The target is the small ribosomal subunit protein uS17 from Bacteria, and the binder is an antibody Fv with a heavy and a light chain.

Target sequence: MREGGPVLKKADKQKQRRRPKQGRVVKKSGDKSILIEVVRREKHPMYGKIIKKRKKFMVHDEENKAQIGDAVTFIESRPISKKKRWKLLSISRVRNS

Starting binder, heavy and light chains: VH: QVQLVQSGAEVKKPGSSVKVSCKASGGSLSNNAVSWVRQAPGQGLEWMGWIVVAYGKTNYAQKFQGRVIITADESSNTAYMELNSLKSEDTAVYYCAKYEELITITGGRSTDEIREIWGQGTMVTVSS VL: DIVLTQTPLSLPVSLGDQASISCRSSQSLLDSNGNYWLHWYLQKPGQSPKLLIYKVSNRASGVPDRFSGSGSGTDFTLKISRVEAEDLGVYFCSQNLTPNSVTFGAGTKLELK

Predicted structure:
């Protein structure tokens, strides 16, 4: 272990493992809460075909800026509530109406 | 640094079709609209239509309805514009442009920005 | 379709001059959220157009503060406080009030006297 004190070691570990995820907003789950779907493409270990795995995350949207269909990035954060451990970083939107 | 690189110049005969490609590098088209705009020599800009890449939804200018087909292939990160039944009046430089509204959230506050990046253009010459 | 009328079509200047370009739309460009969907582009000789100003008055990234936009309703103006050689080219206004229809003005050529 090359870290300094215990506090620095834990902070460095958490920071190094935190990376933004990308997905799409599929639902607004009440005030300041959005449900984001992340699709991961994987090669099936037995059959070789590409399969899609889907996972949903409850994400905090402080200013209620996200709309259903938006492409977003989000990151792990300190818990905002019992179910929200993720916060919104950016929205990439295409005007569609 | 997103860049849009278009296919090379083409010389076509009247009545034929052309399909121009627009490949993105340094970022994904999946989160964007791609517009196609043309400019005849010495003339202004004319919007042809656009595609919302993630949904495949297209909108065409009325002038080109029925002659233009705009498509995208997310796996190759490439958009396409096909113009059919070419006439000499279709001689122009054809541009693709990607458009997005980017909202960045820092410290719980948001900032909004429109980003728009153009390809280098593709000259299409329609002559007998 | 929304028609954009630019004036003048040609604007001869000396370096250091102030320049002013007008764009008038055939109908209001105000959306239900209070935004005006009027934009300005610069096309330098031999280059693709570049976004200069979006939503009337917002400078795109990297655009010098000598460029400013203003206007409301149907009347919009682009101003250059001190023209530099790199500002020469053709300026287009554009609108996309609705996503289904994008139109451009005819262009204003900013050129040396």

Structures and outcomes here are all computed, and no affinity has been measured. Residues are numbered sequentially along each chain.

## Step 1: heavy Ser110Lys

The first mutation swaps a small polar residue for a long, positively charged one. Heavy Ser110 sits in CDR-H3. In the starting binder, which is the first baseline, both its backbone and its side chain hydrogen-bond to the target's Glu63, and it also rests against the target's Lys65.

What heavy Ser110Lys does, basically, is reduce binding, and the predicted drop is large. The baseline stays as it is. The model finds no reliable placement for the mutant, so no new contacts can be read. Lysine could in principle attract Glu63, but its length probably doesn't suit a spot filled by a small serine.

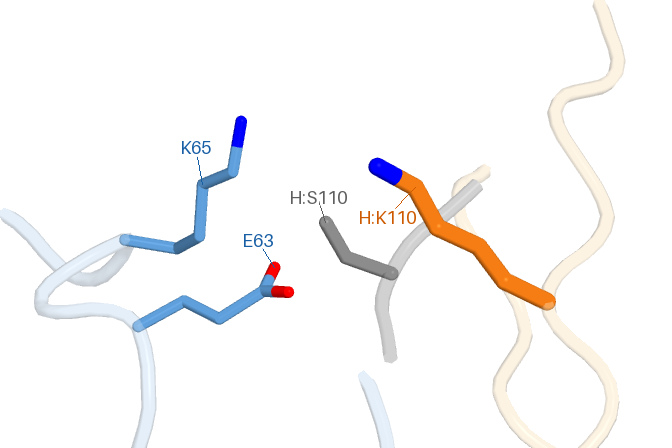
Heavy Ser110Lys near the target's Glu63 and Lys65, with the old side chain in gray, the new one in orange and the target's residues in blue. The close-ups each come from a single predicted structure, whose polar contacts are dashed; the text follows the consensus of the predictions, so the two can differ.

## Step 2: heavy Ile103Glu

Heavy Ile103 lies further back in CDR-H3. Its backbone pairs with the backbone of the target's Ile91, while its greasy side chain lies against that same residue. The mutation puts a negatively charged side chain there instead.

When heavy Ile103Glu is applied, contact with the target should weaken, and by a wide margin in the prediction. The baseline is unchanged. Once more the mutant can't be placed with confidence. A likely reason is that a charged group makes a poor partner for the nonpolar side chain of Ile91.

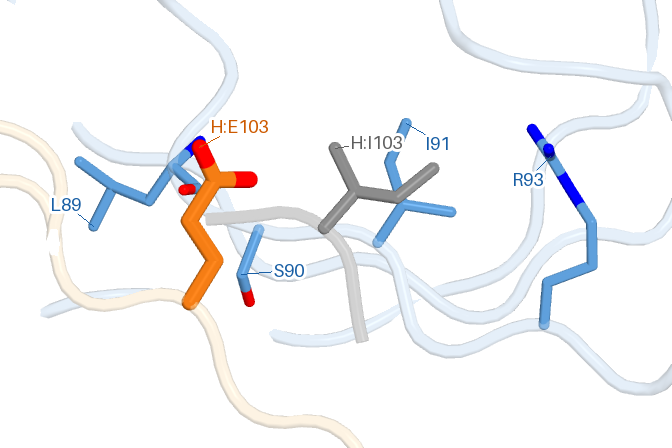
Heavy Ile103Glu near the target's Leu89, Ser90, Ile91 and Arg93.

## Step 3: heavy Tyr55Asp

Heavy Tyr55, in CDR-H2, uses its side chain to hydrogen-bond to the backbone of the target's Gly69. Aspartate is smaller, has no aromatic ring and carries a negative charge.

The binder with heavy Tyr55Asp is predicted to match the running best, so the baseline keeps its tyrosine. Asp55 makes no lasting contact with the target. Since the bond to Gly69 disappears at little predicted cost, it probably contributes little in this binder.

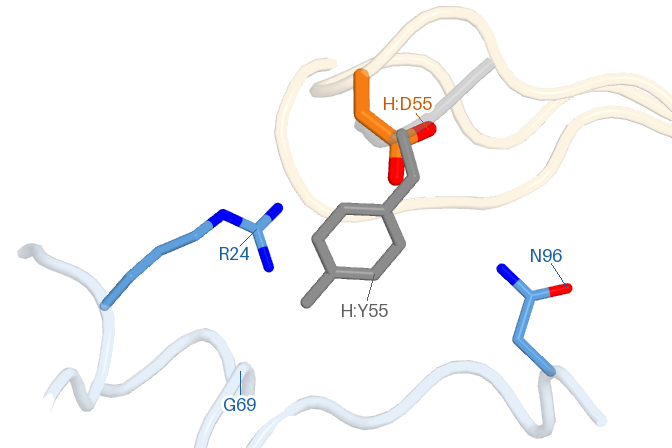
Heavy Tyr55Asp near the target's Arg24, Gly69 and Asn96.

## Step 4: heavy Ala54Phe

Next to Tyr55 in CDR-H2 is heavy Ala54, whose small side chain only grazes the target's Arg24. The mutation replaces it with a large aromatic one.

Heavy Ala54Phe makes predicted binding stronger, a plain improvement, and it joins the baseline. Phe54 now lies against Arg24. The likely gain is that a broad aromatic ring covers the long arginine side chain, and can interact favorably with its positive charge, where alanine is too short to do either.

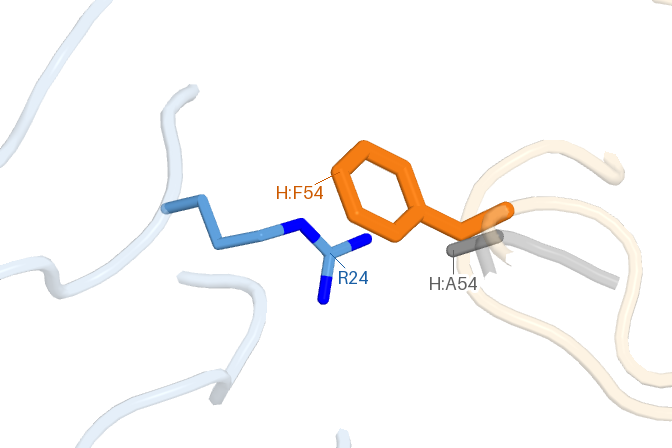
Heavy Ala54Phe near the target's Arg24.

## Step 5: heavy Val52Pro

The baseline now carries heavy Phe54. Heavy Val52, also in CDR-H2, packs its nonpolar side chain against the target's Val94. Proline is nonpolar too, but its ring makes the backbone more rigid.

The binder bearing heavy Val52Pro is predicted to stick to the target worse than the running best, by a plain margin, and the valine stays. Pro52 has no steady contact with the target. Elsewhere, heavy Asn31 gains a backbone hydrogen bond to the target's Ser92 and heavy Tyr55 comes to rest on Arg24, while light Asn96 loses its backbone hydrogen bond to the target's Arg95. The new contacts apparently don't make up for what goes missing, including the nonpolar contact with Val94.

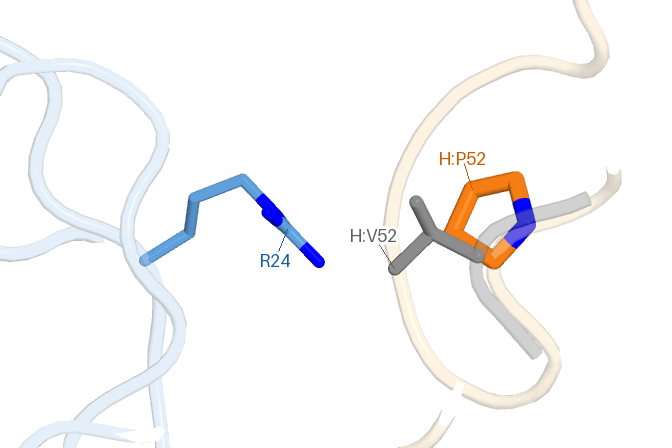
Heavy Val52Pro, with the target's Arg24 drawn.

## Step 6: light Val102Asp

This mutation moves to the light chain. Light Val102 is in CDR-L3 and has no steady contact with the target. Aspartate brings a negative charge close to the target's positively charged Arg95.

What light Val102Asp does, basically, is reduce predicted binding, to a plain degree, so the baseline holds. Asp102 does form a salt bridge with Arg95, and heavy Tyr99 packs against that arginine as well. Yet light Asn96 and light Leu97 both lose their backbone hydrogen bonds to Arg95. The likely lesson is that an attractive new charge pair doesn't pay for the contacts it displaces.

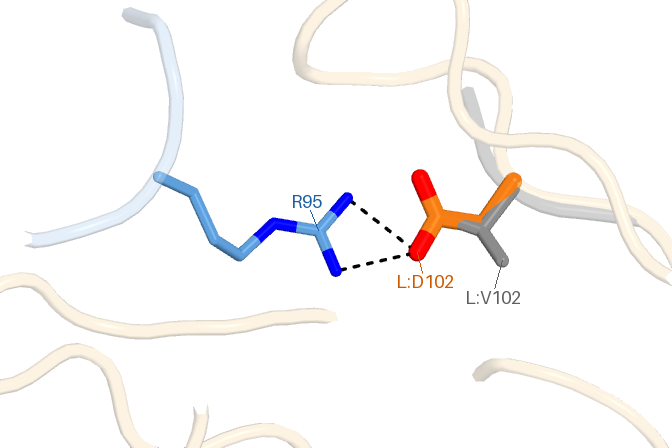
Light Val102Asp near the target's Arg95.

## Step 7: heavy Ile103Glu

The mutation from step 2 returns, this time on a baseline with heavy Phe54. Heavy Ile103 still pairs backbone to backbone with the target's Ile91 and packs against it.

When heavy Ile103Glu is applied here, contact with the target should weaken, again by a large predicted margin. The isoleucine remains, and the mutant again has no trustworthy placement. Better coverage of Arg24 by Phe54 doesn't rescue the change, which fits the idea that this spot needs a nonpolar side chain.

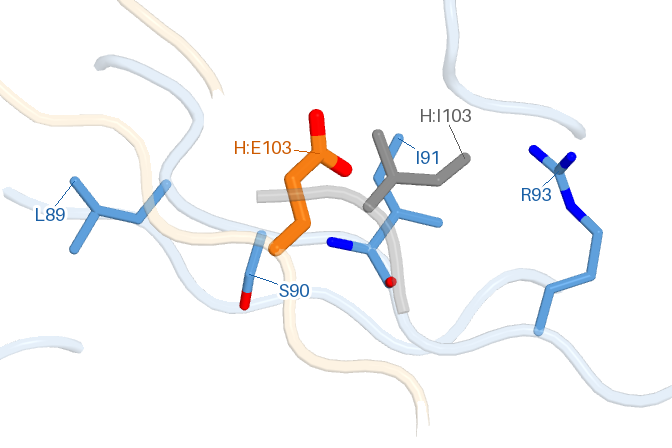
Heavy Ile103Glu on the baseline with heavy Phe54, near the target's Leu89, Ser90, Ile91 and Arg93.

## Step 8: heavy Asn31Glu

Heavy Asn31, in CDR-H1, hydrogen-bonds to the target's Arg24 through its side chain and packs against the target's Ala71. Glutamate is one carbon longer and negatively charged, so on charge alone it might seem a good match for Arg24.

The binder with heavy Asn31Glu is predicted to underperform the running best by far, and Asn31 stays. The model can't settle on a placement for it, so the contacts don't explain the loss. At the least, opposite charge isn't enough here.

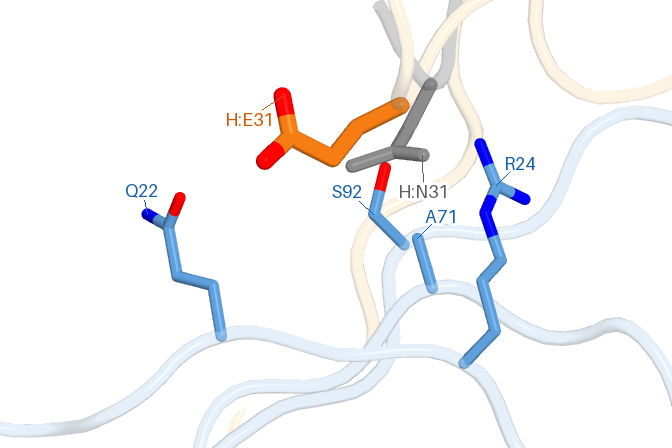
Heavy Asn31Glu near the target's Gln22, Arg24, Ala71 and Ser92.

## Step 9: heavy Ser110Lys

The lysine from step 1 is tried again, now beside heavy Phe54. In this baseline, heavy Ser110 keeps its side-chain hydrogen bond to the target's Glu63.

Heavy Ser110Lys makes predicted binding much weaker, and the serine is retained. As before, there is no dependable placement to examine. The same inference holds on both baselines: lysine is probably too long for this place, even with an oppositely charged glutamate nearby.

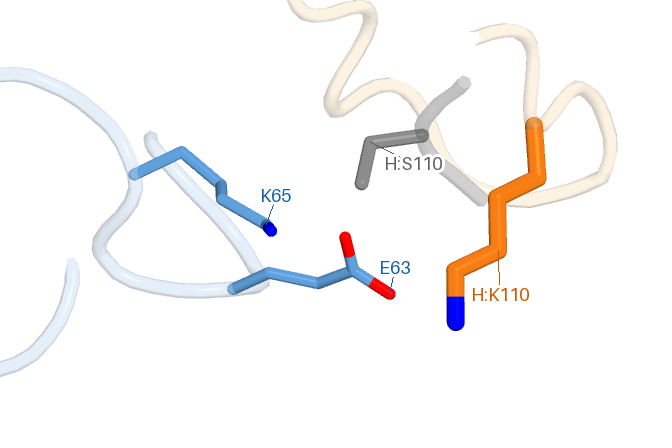
Heavy Ser110Lys on the baseline with heavy Phe54, near the target's Glu63 and Lys65.

## Step 10: heavy Ser30Ile

Heavy Ser30 neighbors Asn31 in CDR-H1 and makes only a marginal contact with the target's Arg24. The mutation trades its small polar side chain for a larger, nonpolar one.

The binder bearing heavy Ser30Ile is predicted to stick to the target better than the running best, by a plain margin. The baseline now carries heavy Ile30 and Phe54. Ile30 touches Arg24 as lightly as the serine does, so the contacts don't account for the gain.

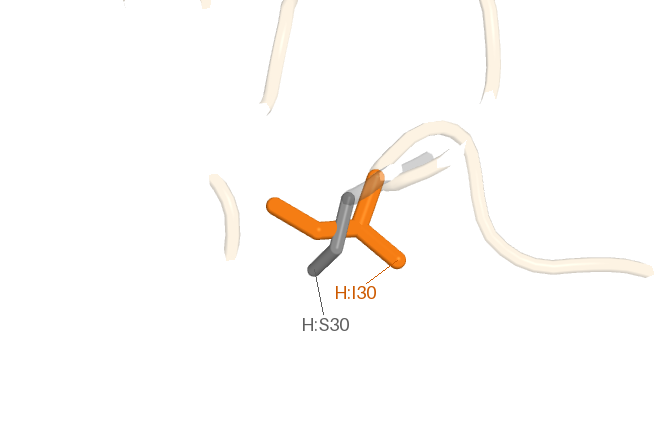
Heavy Ser30Ile, with no target residue close enough to be drawn.

## Step 11: light Val102Asp

The aspartate from step 6 comes back on the updated baseline. Light Val102 still has no steady contact with the target.

What light Val102Asp does, basically, is reduce binding, and this time the predicted loss is large. The valine stays. Asp102 now only skims the target's Arg95, without the earlier salt bridge. Light Trp37 gains packing on the target's Asn96, but light Asn96 loses its backbone hydrogen bond to Arg95 and light Pro99 loses its contact with Ser97. On both baselines, the aspartate seems to disturb the light chain's hold around Arg95.

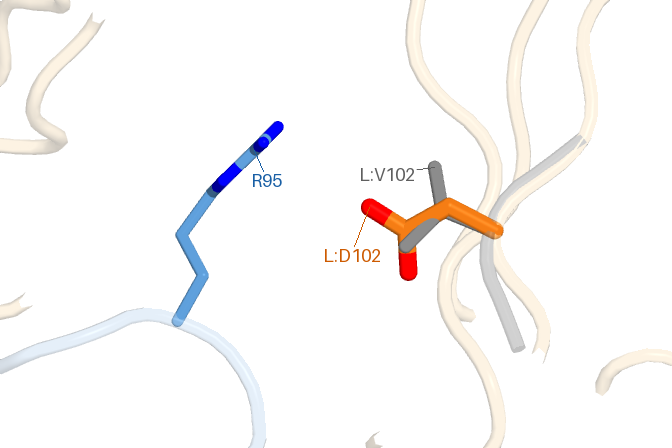
Light Val102Asp on the baseline with heavy Ile30 and Phe54, near the target's Arg95.

## Step 12: heavy Asp112Tyr

Heavy Asp112 lies towards the end of CDR-H3, with no steady contact with the target. The mutation removes a negative charge and adds a large aromatic side chain.

When heavy Asp112Tyr is applied, contact with the target should strengthen, a plain predicted gain. Tyr112 joins Ile30 and Phe54 in the baseline. It makes no steady contact either, so the reason for the improvement remains open.

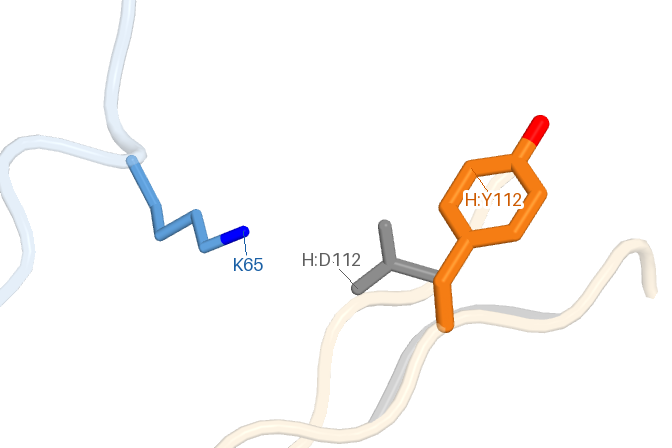
Heavy Asp112Tyr, with the target's Lys65 drawn.

## Step 13: heavy Ile105Gly

Heavy Ile105 is in CDR-H3. Its side chain packs on the target's Leu88 and Leu89, and its backbone pairs with that of Leu89. Glycine has no side chain to offer.

The binder with heavy Ile105Gly is predicted to underperform the running best by a large margin, and the isoleucine is kept. The mutant has no reliable placement. The likeliest cause is the loss of the nonpolar side chain that covers the two leucines.

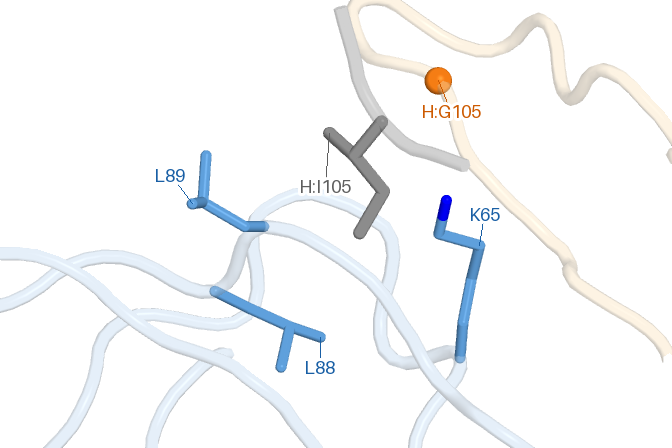
Heavy Ile105Gly near the target's Lys65, Leu88 and Leu89.

## Step 14: heavy Ile103Asp

Position 103 now receives aspartate, which is shorter than glutamate but equally charged. The isoleucine it replaces pairs with the target's Ile91 through its backbone and packs on it.

Heavy Ile103Asp makes binding far weaker in the prediction, so Ile103 stays. The backbone pairing with Ile91 survives, but the packing is gone and the whole binder shifts on the target. Backbone bonding alone therefore seems insufficient without a nonpolar side chain.

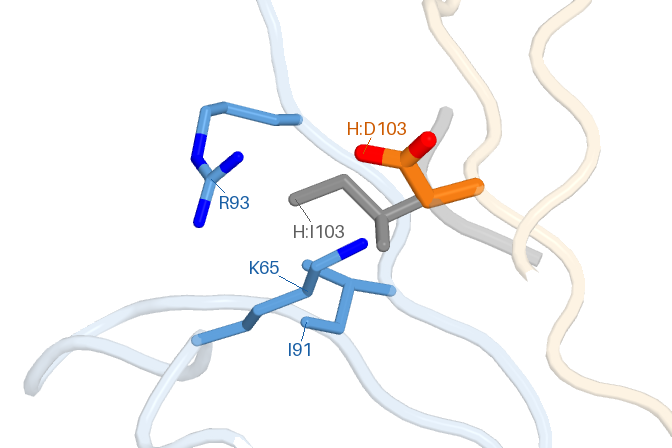
Heavy Ile103Asp near the target's Lys65, Ile91 and Arg93.

## Step 15: heavy Trp50Ile

Heavy Trp50, in CDR-H2, brushes the target's Arg95 and Asn96. Isoleucine is nonpolar as well, but smaller and not aromatic.

The binder bearing heavy Trp50Ile is predicted to stick to the target as well as the running best, and the baseline keeps its tryptophan. Ile50 has no steady contact, and heavy Lys57 loses its side-chain hydrogen bond to the backbone of Asn96. These contacts probably carry little weight.

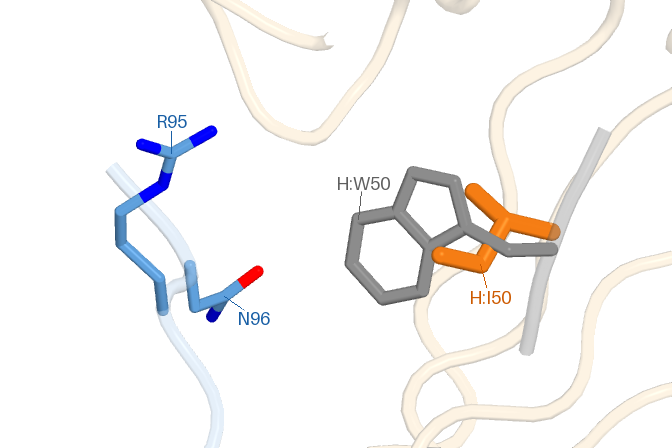
Heavy Trp50Ile near the target's Arg95 and Asn96.

## Step 16: light Trp37Gln

Light Trp37 is a framework residue that packs its broad aromatic side chain on the target's Arg95. Glutamine is polar and much smaller.

What light Trp37Gln does, basically, is reduce predicted binding by a large margin, and the tryptophan stays. Gln37 makes no steady contact. Light Asn96 and light Leu97 lose their backbone hydrogen bonds to Arg95, and heavy Lys57 loses its bond to the backbone of Asn96. The aromatic surface over Arg95 probably helps hold this whole side of the interface together.

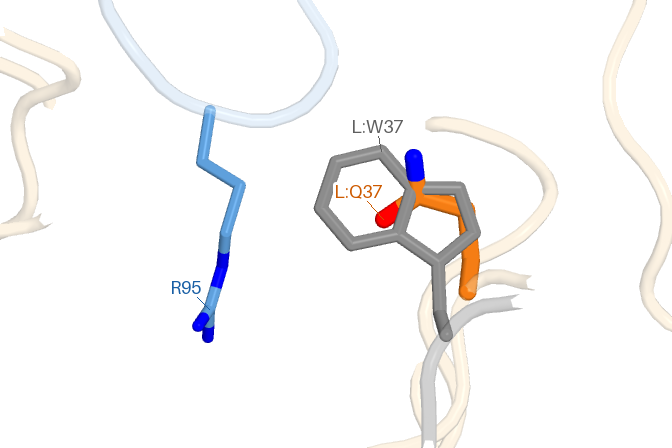
Light Trp37Gln near the target's Arg95.

## What this target wants from a binder

The overall best is the last baseline, with heavy Ser30Ile + Ala54Phe + Asp112Tyr. It is predicted to bind far better than the starting binder.

Final binder, heavy and light chains: VH: QVQLVQSGAEVKKPGSSVKVSCKASGGSLINNAVSWVRQAPGQGLEWMGWIVVFYGKTNYAQKFQGRVIITADESSNTAYMELNSLKSEDTAVYYCAKYEELITITGGRSTYEIREIWGQGTMVTVSS VL: DIVLTQTPLSLPVSLGDQASISCRSSQSLLDSNGNYWLHWYLQKPGQSPKLLIYKVSNRASGVPDRFSGSGSGTDFTLKISRVEAEDLGVYFCSQNLTPNSVTFGAGTKLELK

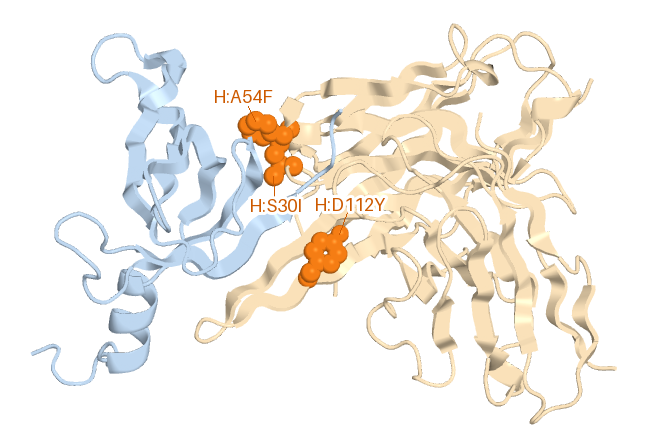
The whole final complex, with the target in pale blue, the binder in pale orange and the side chains that differ from the start as orange spheres.

The predictions favor a binder whose heavy CDR-H3 runs along the target's stretch from Leu88 to Arg93, with nonpolar side chains at 103 and 105. Acidic residues at 103 and glycine at 105 are best avoided. Position 110 favors a small polar residue such as serine over lysine, despite the nearby Glu63.

The target's exposed arginines seem to want aromatic cover: phenylalanine at heavy 54 for Arg24, and tryptophan at light 37 for Arg95. Added negative charge is no shortcut, since glutamate at heavy 31 and aspartate at light 102 both do badly. Asparagine at heavy 31 and valine at heavy 52 are the better choices among those tried.

Heavy 50 and 55 look tolerant of the single changes tested. Isoleucine at heavy 30 and tyrosine at heavy 112 each bring a predicted gain, but the contacts don't show why, so they are weaker guides to general rules.